Side-chain replacements in an Fv against a Lactobacillus helix-turn-helix regulator

The surface this antibody Fv covers is a patch of short helices and connecting loops, with charged, polar and hydrophobic side chains close together. It belongs to a helix-turn-helix transcriptional regulator from Lactobacillus, possibly just one domain of it. All structures and binding effects here are inferred by computation, and none has been observed experimentally.

Target sequence: MDRTNLKNYLKDNYENDQDFAKDFVQCSLNVNTGIAIINLRKKMGLTREEFARYVNMPQATILQIEQGDVDVTTDLLVKLATASKQHIEINFSPIFDE

Starting Fv: VH: EVQLQQSGAEVVRSGASVKLSCTASGFTITDYDMHWVKQRPEKGLEWIGWINSKGNKQYVPKFQGKATMTADTSSNTAYLQLSSLTSEDTAVYYCNAQFTEKYAALAYWGQGTLVTVSA VL: DIVMTQSQKFMSTSVGDRVSITCKASQNVLSFVAWYQQKPGQSPKLMIYSAKKRFTGVPDRFTGSGSGTDFTLTISNMQSEDLADYFCQQSLSYPFTFGAGTKLELK

Predicted starting complex, target first:
Amino acid sequence: MDRTNLKNYLKDNYENDQDFAKDFVQCSLNVNTGIAIINLRKKMGLTREEFARYVNMPQATILQIEQGDVDVTTDLLVKLATASKQHIEINFSPIFDE
Amino acid sequence: EVQLQQSGAEVVRSGASVKLSCTASGFTITDYDMHWVKQRPEKGLEWIGWINSKGNKQYVPKFQGKATMTADTSSNTAYLQLSSLTSEDTAVYYCNAQFTEKYAALAYWGQGTLVTVSA
Amino acid sequence: DIVMTQSQKFMSTSVGDRVSITCKASQNVLSFVAWYQQKPGQSPKLMIYSAKKRFTGVPDRFTGSGSGTDFTLTISNMQSEDLADYFCQQSLSYPFTFGAGTKLELK
Repeated sequence: MDRTNLKNYLKDNYENDQDFAKDFVQCSLNVNTGIAIINLRKKMGLTREEFARYVNMPQATILQIEQGDVDVTTDLLVKLATASKQHIEINFSPIFDE
Repeated sequence: EVQLQQSGAEVVRSGASVKLSCTASGFTITDYDMHWVKQRPEKGLEWIGWINSKGNKQYVPKFQGKATMTADTSSNTAYLQLSSLTSEDTAVYYCNAQFTEKYAALAYWGQGTLVTVSA
Repeated sequence: DIVMTQSQKFMSTSVGDRVSITCKASQNVLSFVAWYQQKPGQSPKLMIYSAKKRFTGVPDRFTGSGSGTDFTLTISNMQSEDLADYFCQQSLSYPFTFGAGTKLELK
């Protein structure tokens, strides 16, 4: 399945299945949060081990967050931001671009 | 075939020190955080702390000064030393290993070492 | 510290029953909960991690559920070898903390 066919498939399911739409957005949030954490610790000059100690969590917990294996909540975001002394900025964008 | 083999039961006098060992086979401790957990009847499980092969470690506050964790990669062994023993230290002590590159759970447990503190 | 509360210390059950053991966290731990089984004279064994994932070798009859603060370990079609103490544990942040345990007994 090429990218155009995959995109059309995802759009059709998103528009026609409310449970799929919720899961799709939650999965996107989980992955994007993981990427944001990876970028944050690299900007701080920290390895995953060092960042985990900085926020008082197990390395494997940070790994699971980075891999998108965790359903992200506002509580998690606030906990990570508080511990790492960060602000949270939230931007909404169209899920399917032009 | 993964195993954590702990040292044998200890009977020690109040005020003394004891050093417990935990030797890994089937894996190297370099890839794991090694944890120690205390269990007393009817008191449940108490986490003492963790140590890795680089010497990084953390203790819960109540075990700060009571417990000293070390690790020796050449013998693939983690150690827990307990000092100034009292009757409250009578317990079974477990070592366990957490794989740092998978999930935050205590997958492997040693058989436990009973420490009995006599008056 | 995050307190993990198992409200029932004992549960009476029979072979073949569906048993549900509950655990409540004092704050949101997301899915970072593990369940351990301990039989008399043995060390604990990991059964469930990440709230819902069975560890290697754990029978299908063991199911973990919940997220946030409320977690359940369910044993369908309970077997005699399942008689044990069961402990929940949070792994979101240090210190690791355990529930006080729930002991399954035959009745």

Numbering runs sequentially along each chain. Binder residues are marked HC (heavy chain) or LC (light chain), and unmarked residues are the target's. Each variant is compared with the parent, meaning the best design so far.

1. HC Phe99 to Ile with LC Phe32 to Ser reduces predicted binding. In the parent, LC Phe32 in CDR-L1 rests against Thr61, Gln64 and Val70, while HC Phe99 in CDR-H3 only grazes Ala60. The variant cannot be placed reliably on the target. Serine is too small to cover what the LC ring covers, which makes it the likelier cause, though the replacements are not tested separately.

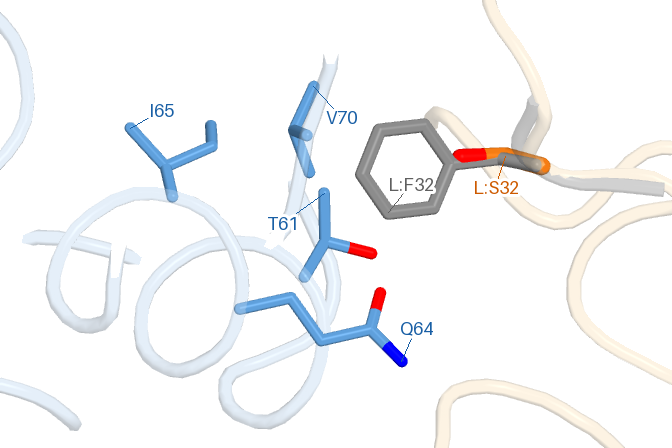
LC Phe32 to Ser near Thr61, Gln64, Ile65 and Val70, with the old side chain gray, the new one orange and target residues blue. Only one of the repeated predictions is pictured each time, with dashes for its possible hydrogen bonds; the description keeps to bonds found in a majority of the models.

2. With LC Phe32 to Thr and LC Leu92 to Val, predicted affinity falls sharply. LC Leu92 in CDR-L3 normally lies against Lys79, so two packing side chains become shorter and beta-branched at once. No dependable bound structure emerges, and a plausible reading is that neither reaches the surface its predecessor covers. The starting design remains the parent.

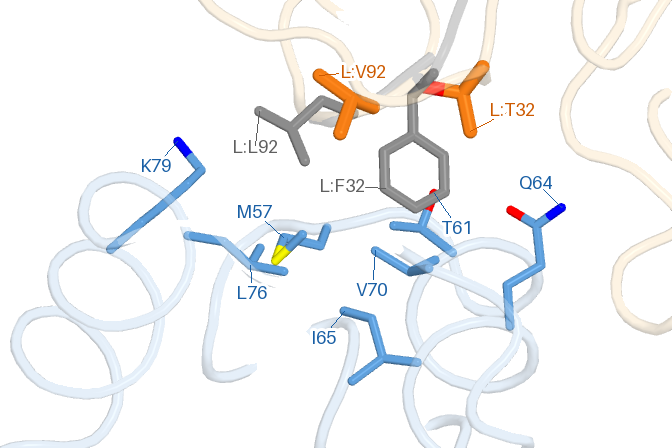
LC Phe32 to Thr and LC Leu92 to Val, with Met57, Thr61, Gln64, Ile65, Val70, Leu76 and Lys79.

3. HC Glu101 to Gln plus LC Phe96 to Ala leaves predicted binding essentially unchanged. The neutral glutamine in CDR-H3 gives up a salt bridge to Arg48 and merely brushes Arg48, Gln59 and Leu63. The alanine in CDR-L3 loses the ring's packing on Pro58. Neither interaction appears essential, but the variant offers no advantage and is not kept.

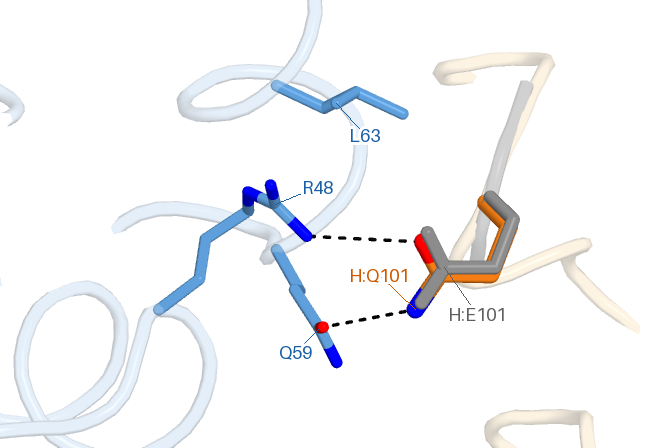
HC Glu101 to Gln beside Arg48, Gln59 and Leu63.

4. The variant with HC Thr100 to His and LC Ser93 to Ala comes out behind in the prediction. Histidine packs against Gln59, which the CDR-H3 threonine hardly reaches, and LC position 93 stays marginal. Elsewhere, HC Asn56 loses its hydrogen bond to Glu49 and HC Ala104 comes off Pro58. The local gain may come at the price of shifting the rest of the interface.

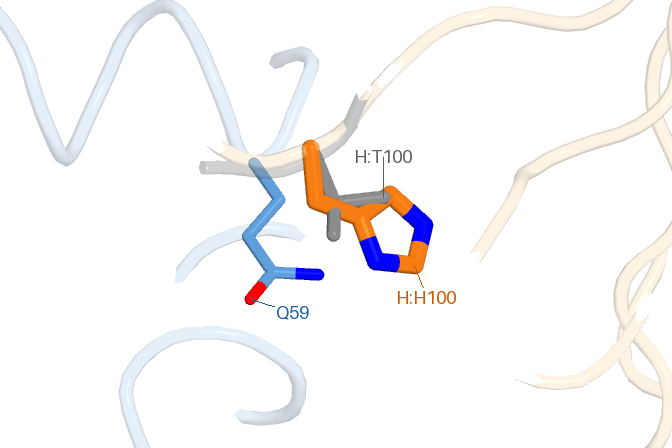
HC Thr100 to His next to Gln59.

5. Computed binding goes down for HC Asp33 to Asn with HC Lys54 to Tyr. HC Lys54 in CDR-H2 forms a salt bridge with Glu49 that tyrosine cannot reproduce, whereas HC Asp33 in CDR-H1 has no lasting target contact in the parent. The variant's placement is uncertain, so the lost charge pair is only one candidate explanation.

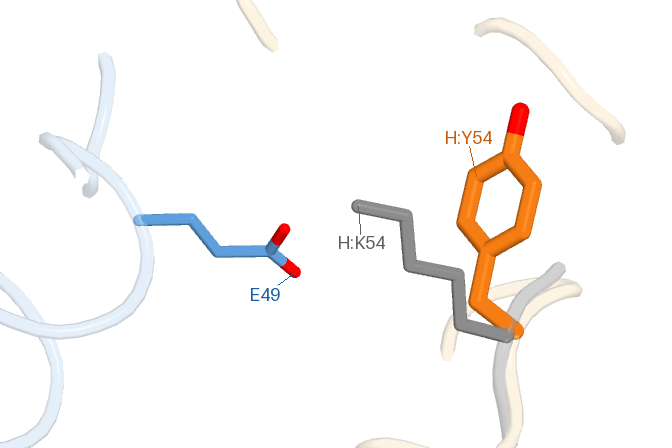
HC Lys54 to Tyr beside Glu49.

6. HC Glu101 to Thr and LC Leu92 to Asp together bring a large drop in predicted affinity. An aspartate near Lys79 looks attractive on paper, but no trustworthy complex results. Since variant 3 tolerates losing the Arg48 salt bridge, I suspect the exchange of leucine's hydrophobic packing for a short, charged group that is costly to desolvate.

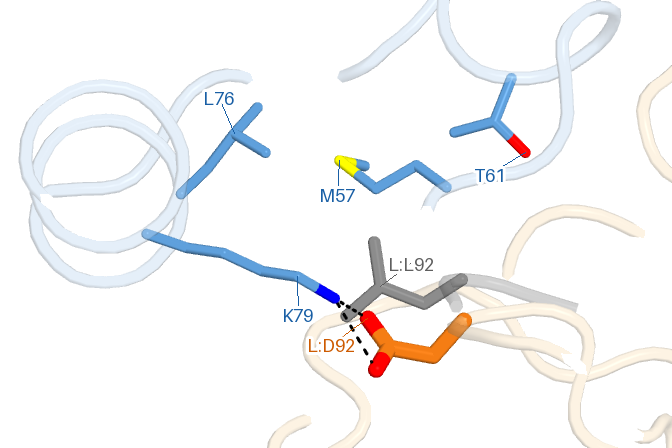
LC Leu92 to Asp among Met57, Thr61, Leu76 and Lys79.

7. With HC Gln98 to Met and HC Tyr103 to Phe, both in CDR-H3, predicted binding is improved. The glutamine only skims Pro58 and Ala60, while methionine packs on Pro58, a sensible nonpolar partner for a proline ring. Phenylalanine keeps the tyrosine's faint contact with Ala60 and Gln64. The visible gain is at the methionine, though dropping the hydroxyl may also help. This variant becomes the parent.

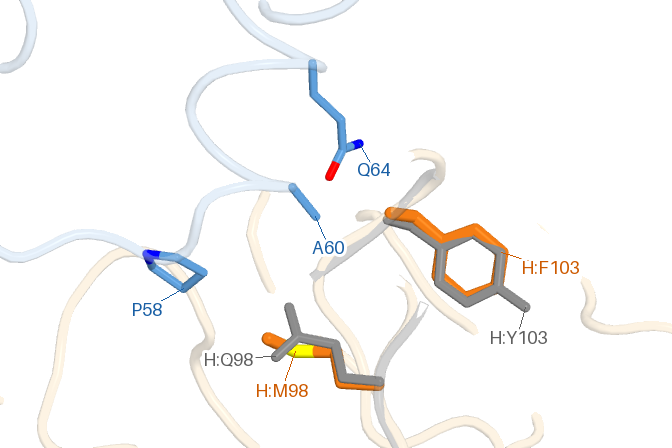
HC Tyr103 to Phe and HC Gln98 to Met, with Pro58, Ala60 and Gln64.

8. HC Asn56 to Gln combined with LC Asn28 to His lowers computed binding. In CDR-H2, packing on Arg53 turns into a hydrogen bond. In CDR-L1, histidine lies against Thr73 and Asp75 but lacks the asparagine's hydrogen bond to Asp75. New hydrogen bonds also link the backbones of HC Thr100 and Ala60, and LC Gln27 to Lys79. The Asp75 bond may be worth more than these gains, but the contacts do not settle it.

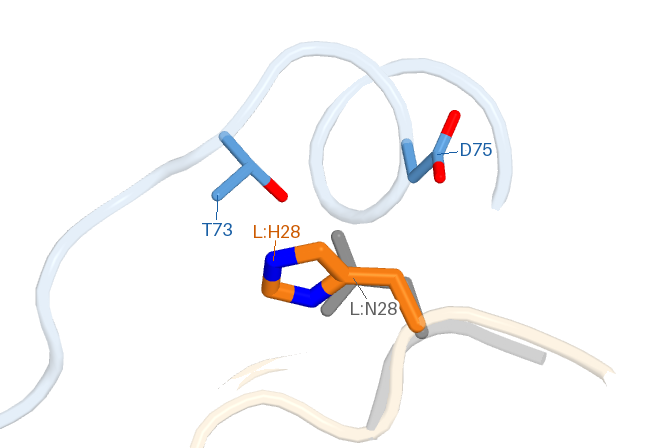
LC Asn28 to His near Thr73 and Asp75.

9. For LC Ser31 to Asn with LC Leu92 to Gln, predicted affinity falls. The CDR-L1 asparagine just reaches Gln64 and Val70, where serine makes no stable contact. The glutamine hydrogen bonds to Lys79 in place of leucine's packing, and LC Gln27 bonds to that lysine too, while LC Asn28 loses its bond to Asp75. Polar bonds to a flexible lysine compete with water, so they may be a poor trade.

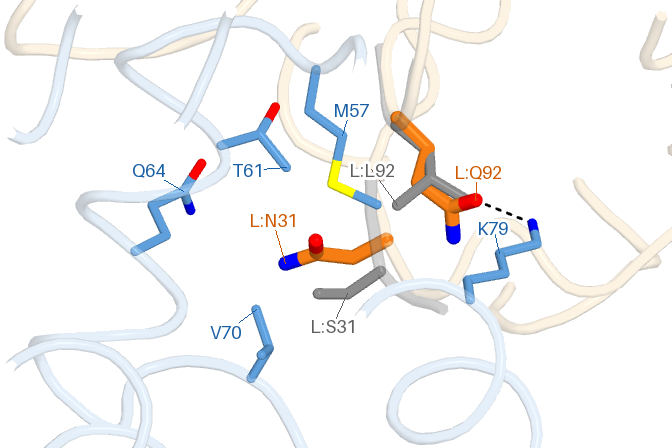
LC Leu92 to Gln and LC Ser31 to Asn, with Met57, Thr61, Gln64, Val70 and Lys79.

10. HC Glu101 to Gly plus HC Ala104 to Ser comes out far behind in the prediction. In this parent HC Glu101 only grazes Leu63, as does the glycine. HC Ala104, however, nestles against Pro58, Ala60 and Thr61, and its backbone hydrogen bonds to Gln64. Serine exchanges all that for hydrogen bonding to Thr61, including its backbone. The snug site probably prefers a methyl group, although glycine could also loosen CDR-H3.

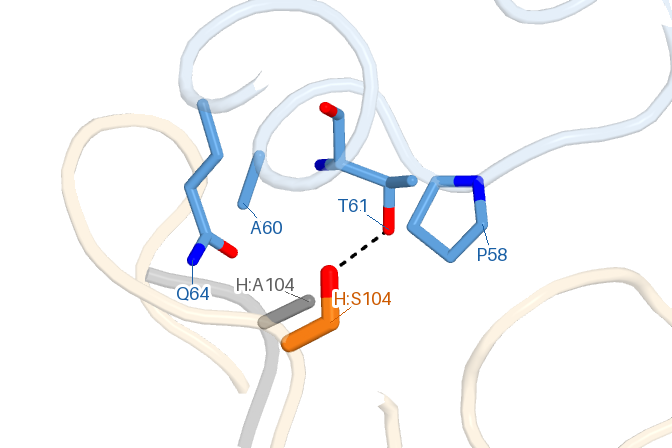
HC Ala104 to Ser among Pro58, Ala60, Thr61 and Gln64.

11. HC Thr28 to Ser and HC Asn56 to Asp make no real difference to computed binding. The CDR-H1 position has no steady contact either way. Aspartate keeps the packing on Arg53 and adds a salt bridge to it, but also sits near the like-charged Glu49. Attraction and repulsion plausibly cancel, and variant 7 stays the parent.

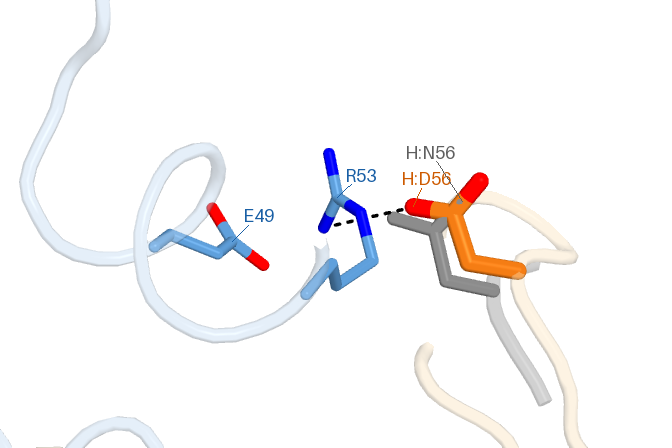
HC Asn56 to Asp with Glu49 and Arg53.

12. With HC Leu106 to Phe and LC Phe96 to Leu, predicted affinity rises. Neither side chain at HC position 106 in CDR-H3 holds a target contact, and the LC leucine touches Pro58 more lightly than the ring does. The gains are elsewhere: HC Asp33 hydrogen bonds to Gln59, HC Thr100 packs on Gln59, and LC Phe32 reaches Ile65, although HC Ala104 leaves Pro58. This suggests an indirect effect on how the loops sit. Both replacements are carried forward.

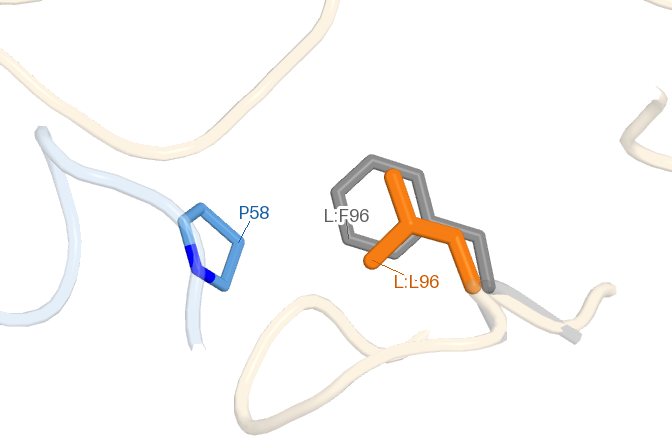
LC Phe96 to Leu next to Pro58.

13. HC Thr100 to Tyr with LC Tyr94 to Ser reduces predicted binding greatly. LC Tyr94 in CDR-L3 lies across the target loop of Asn56, Met57 and Pro58, with backbone hydrogen bonding to Asn56. Serine could in principle keep the backbone bonds but not the broad packing, and a tyrosine at HC position 100 may crowd Gln59. With no credible bound arrangement, either could be responsible.

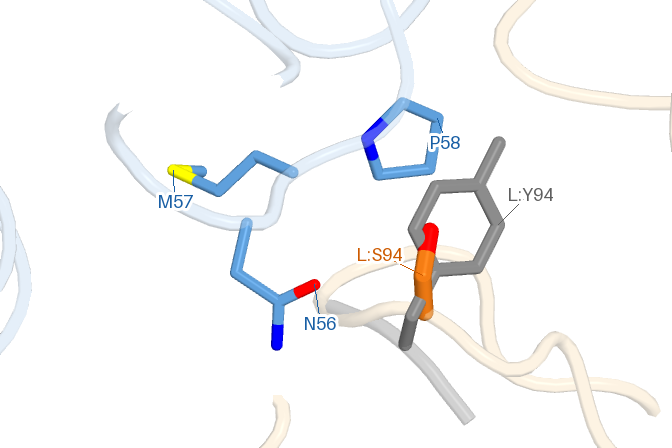
LC Tyr94 to Ser beside Asn56, Met57 and Pro58.

14. Computed binding goes down steeply with HC Phe103 to Leu and LC Leu92 to Gln. Glutamine again swaps packing on Lys79 for a hydrogen bond, and the HC leucine retains only a slight touch on Ala60. HC Asp33 and HC Thr100 lose their Gln59 interactions, and HC Ala104 no longer packs on Thr61. Despite its light contacts, the HC Phe103 ring may help seat CDR-H3.

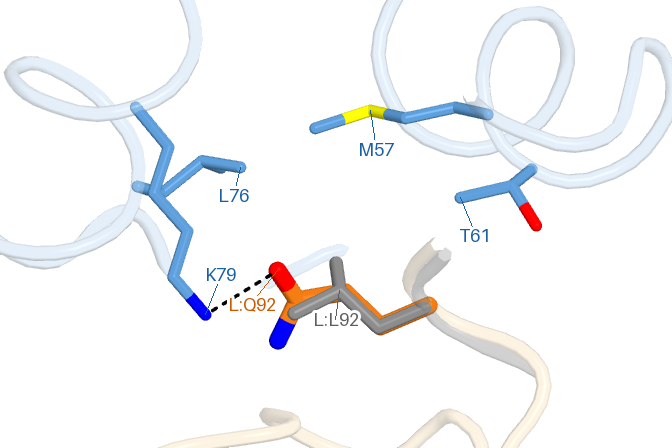
LC Leu92 to Gln with Met57, Thr61, Leu76 and Lys79.

15. HC Phe99 to Gly with LC Leu30 to Phe comes out ahead in the prediction. The CDR-L1 ring covers Asp75 as well as the Leu76 that leucine contacts. Glycine still only grazes Ala60, but its neighbors gain packing: HC Met98 on Ala60, HC Lys102 on Leu63 and HC Phe103 on Gln64. Removing the bulky side chain may let CDR-H3 settle closer. HC Thr100 leaves Gln59, and the parent's salt bridges from HC Lys54 to Glu49 and HC Glu101 to Arg48 disappear, apparently at an affordable cost. Both replacements are kept.

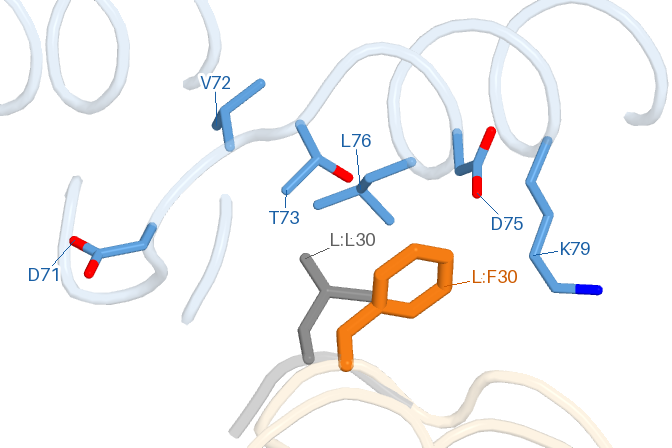
LC Leu30 to Phe with Asp71, Val72, Thr73, Asp75, Leu76 and Lys79.

Variant 15 is the best design overall, with a confidently modelled interface and predicted binding far above the starting design's. It carries HC Gln98 to Met, HC Phe99 to Gly, HC Tyr103 to Phe, HC Leu106 to Phe, LC Leu30 to Phe and LC Phe96 to Leu.

Final Fv: VH: EVQLQQSGAEVVRSGASVKLSCTASGFTITDYDMHWVKQRPEKGLEWIGWINSKGNKQYVPKFQGKATMTADTSSNTAYLQLSSLTSEDTAVYYCNAMGTEKFAAFAYWGQGTLVTVSA VL: DIVMTQSQKFMSTSVGDRVSITCKASQNVFSFVAWYQQKPGQSPKLMIYSAKKRFTGVPDRFTGSGSGTDFTLTISNMQSEDLADYFCQQSLSYPLTFGAGTKLELK

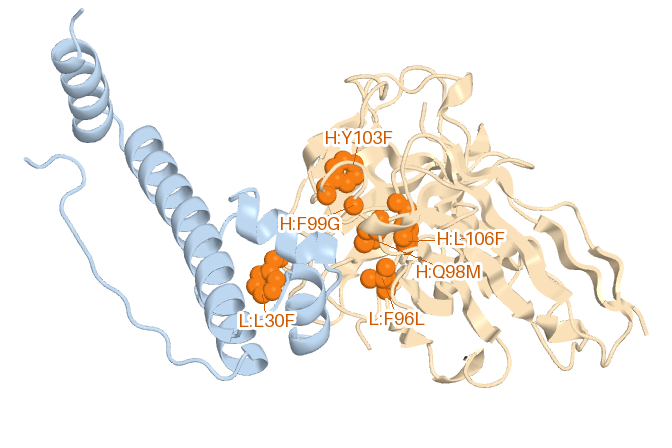
The whole final complex, with the target pale blue, the binder pale orange and side chains that differ from the start as orange spheres.

So what does this target want? Every replacement comes paired with another, so single-position preferences are inferences. The predictions favor close, largely nonpolar packing along the stretch from Pro58 to Ile65: methionine at HC 98, an aromatic ring at HC 103, a small alanine at HC 104 and phenylalanine at LC 32, with glycine at HC 99 possibly making room. On either side, they favor tyrosine at LC 94 over the Asn56 loop, phenylalanine at LC 30 over Asp75 and Leu76, and leucine at LC 92 against Lys79. HC Trp50 and HC Asn56 pack on Arg53, while hydrogen bonds join HC Asp33 to Gln59, HC Asn52 to Glu49, LC Asn28 to Asp75 and LC Ser50 to Gln64.

The predictions argue against shrinking LC Phe32 or LC Tyr94, shortening LC Leu92, and trading the packing of LC Leu92 or HC Ala104 for polar groups. The salt bridges to Arg48 and Glu49 look expendable, and an acid aimed at Arg53 brings no predicted gain with Glu49 so close.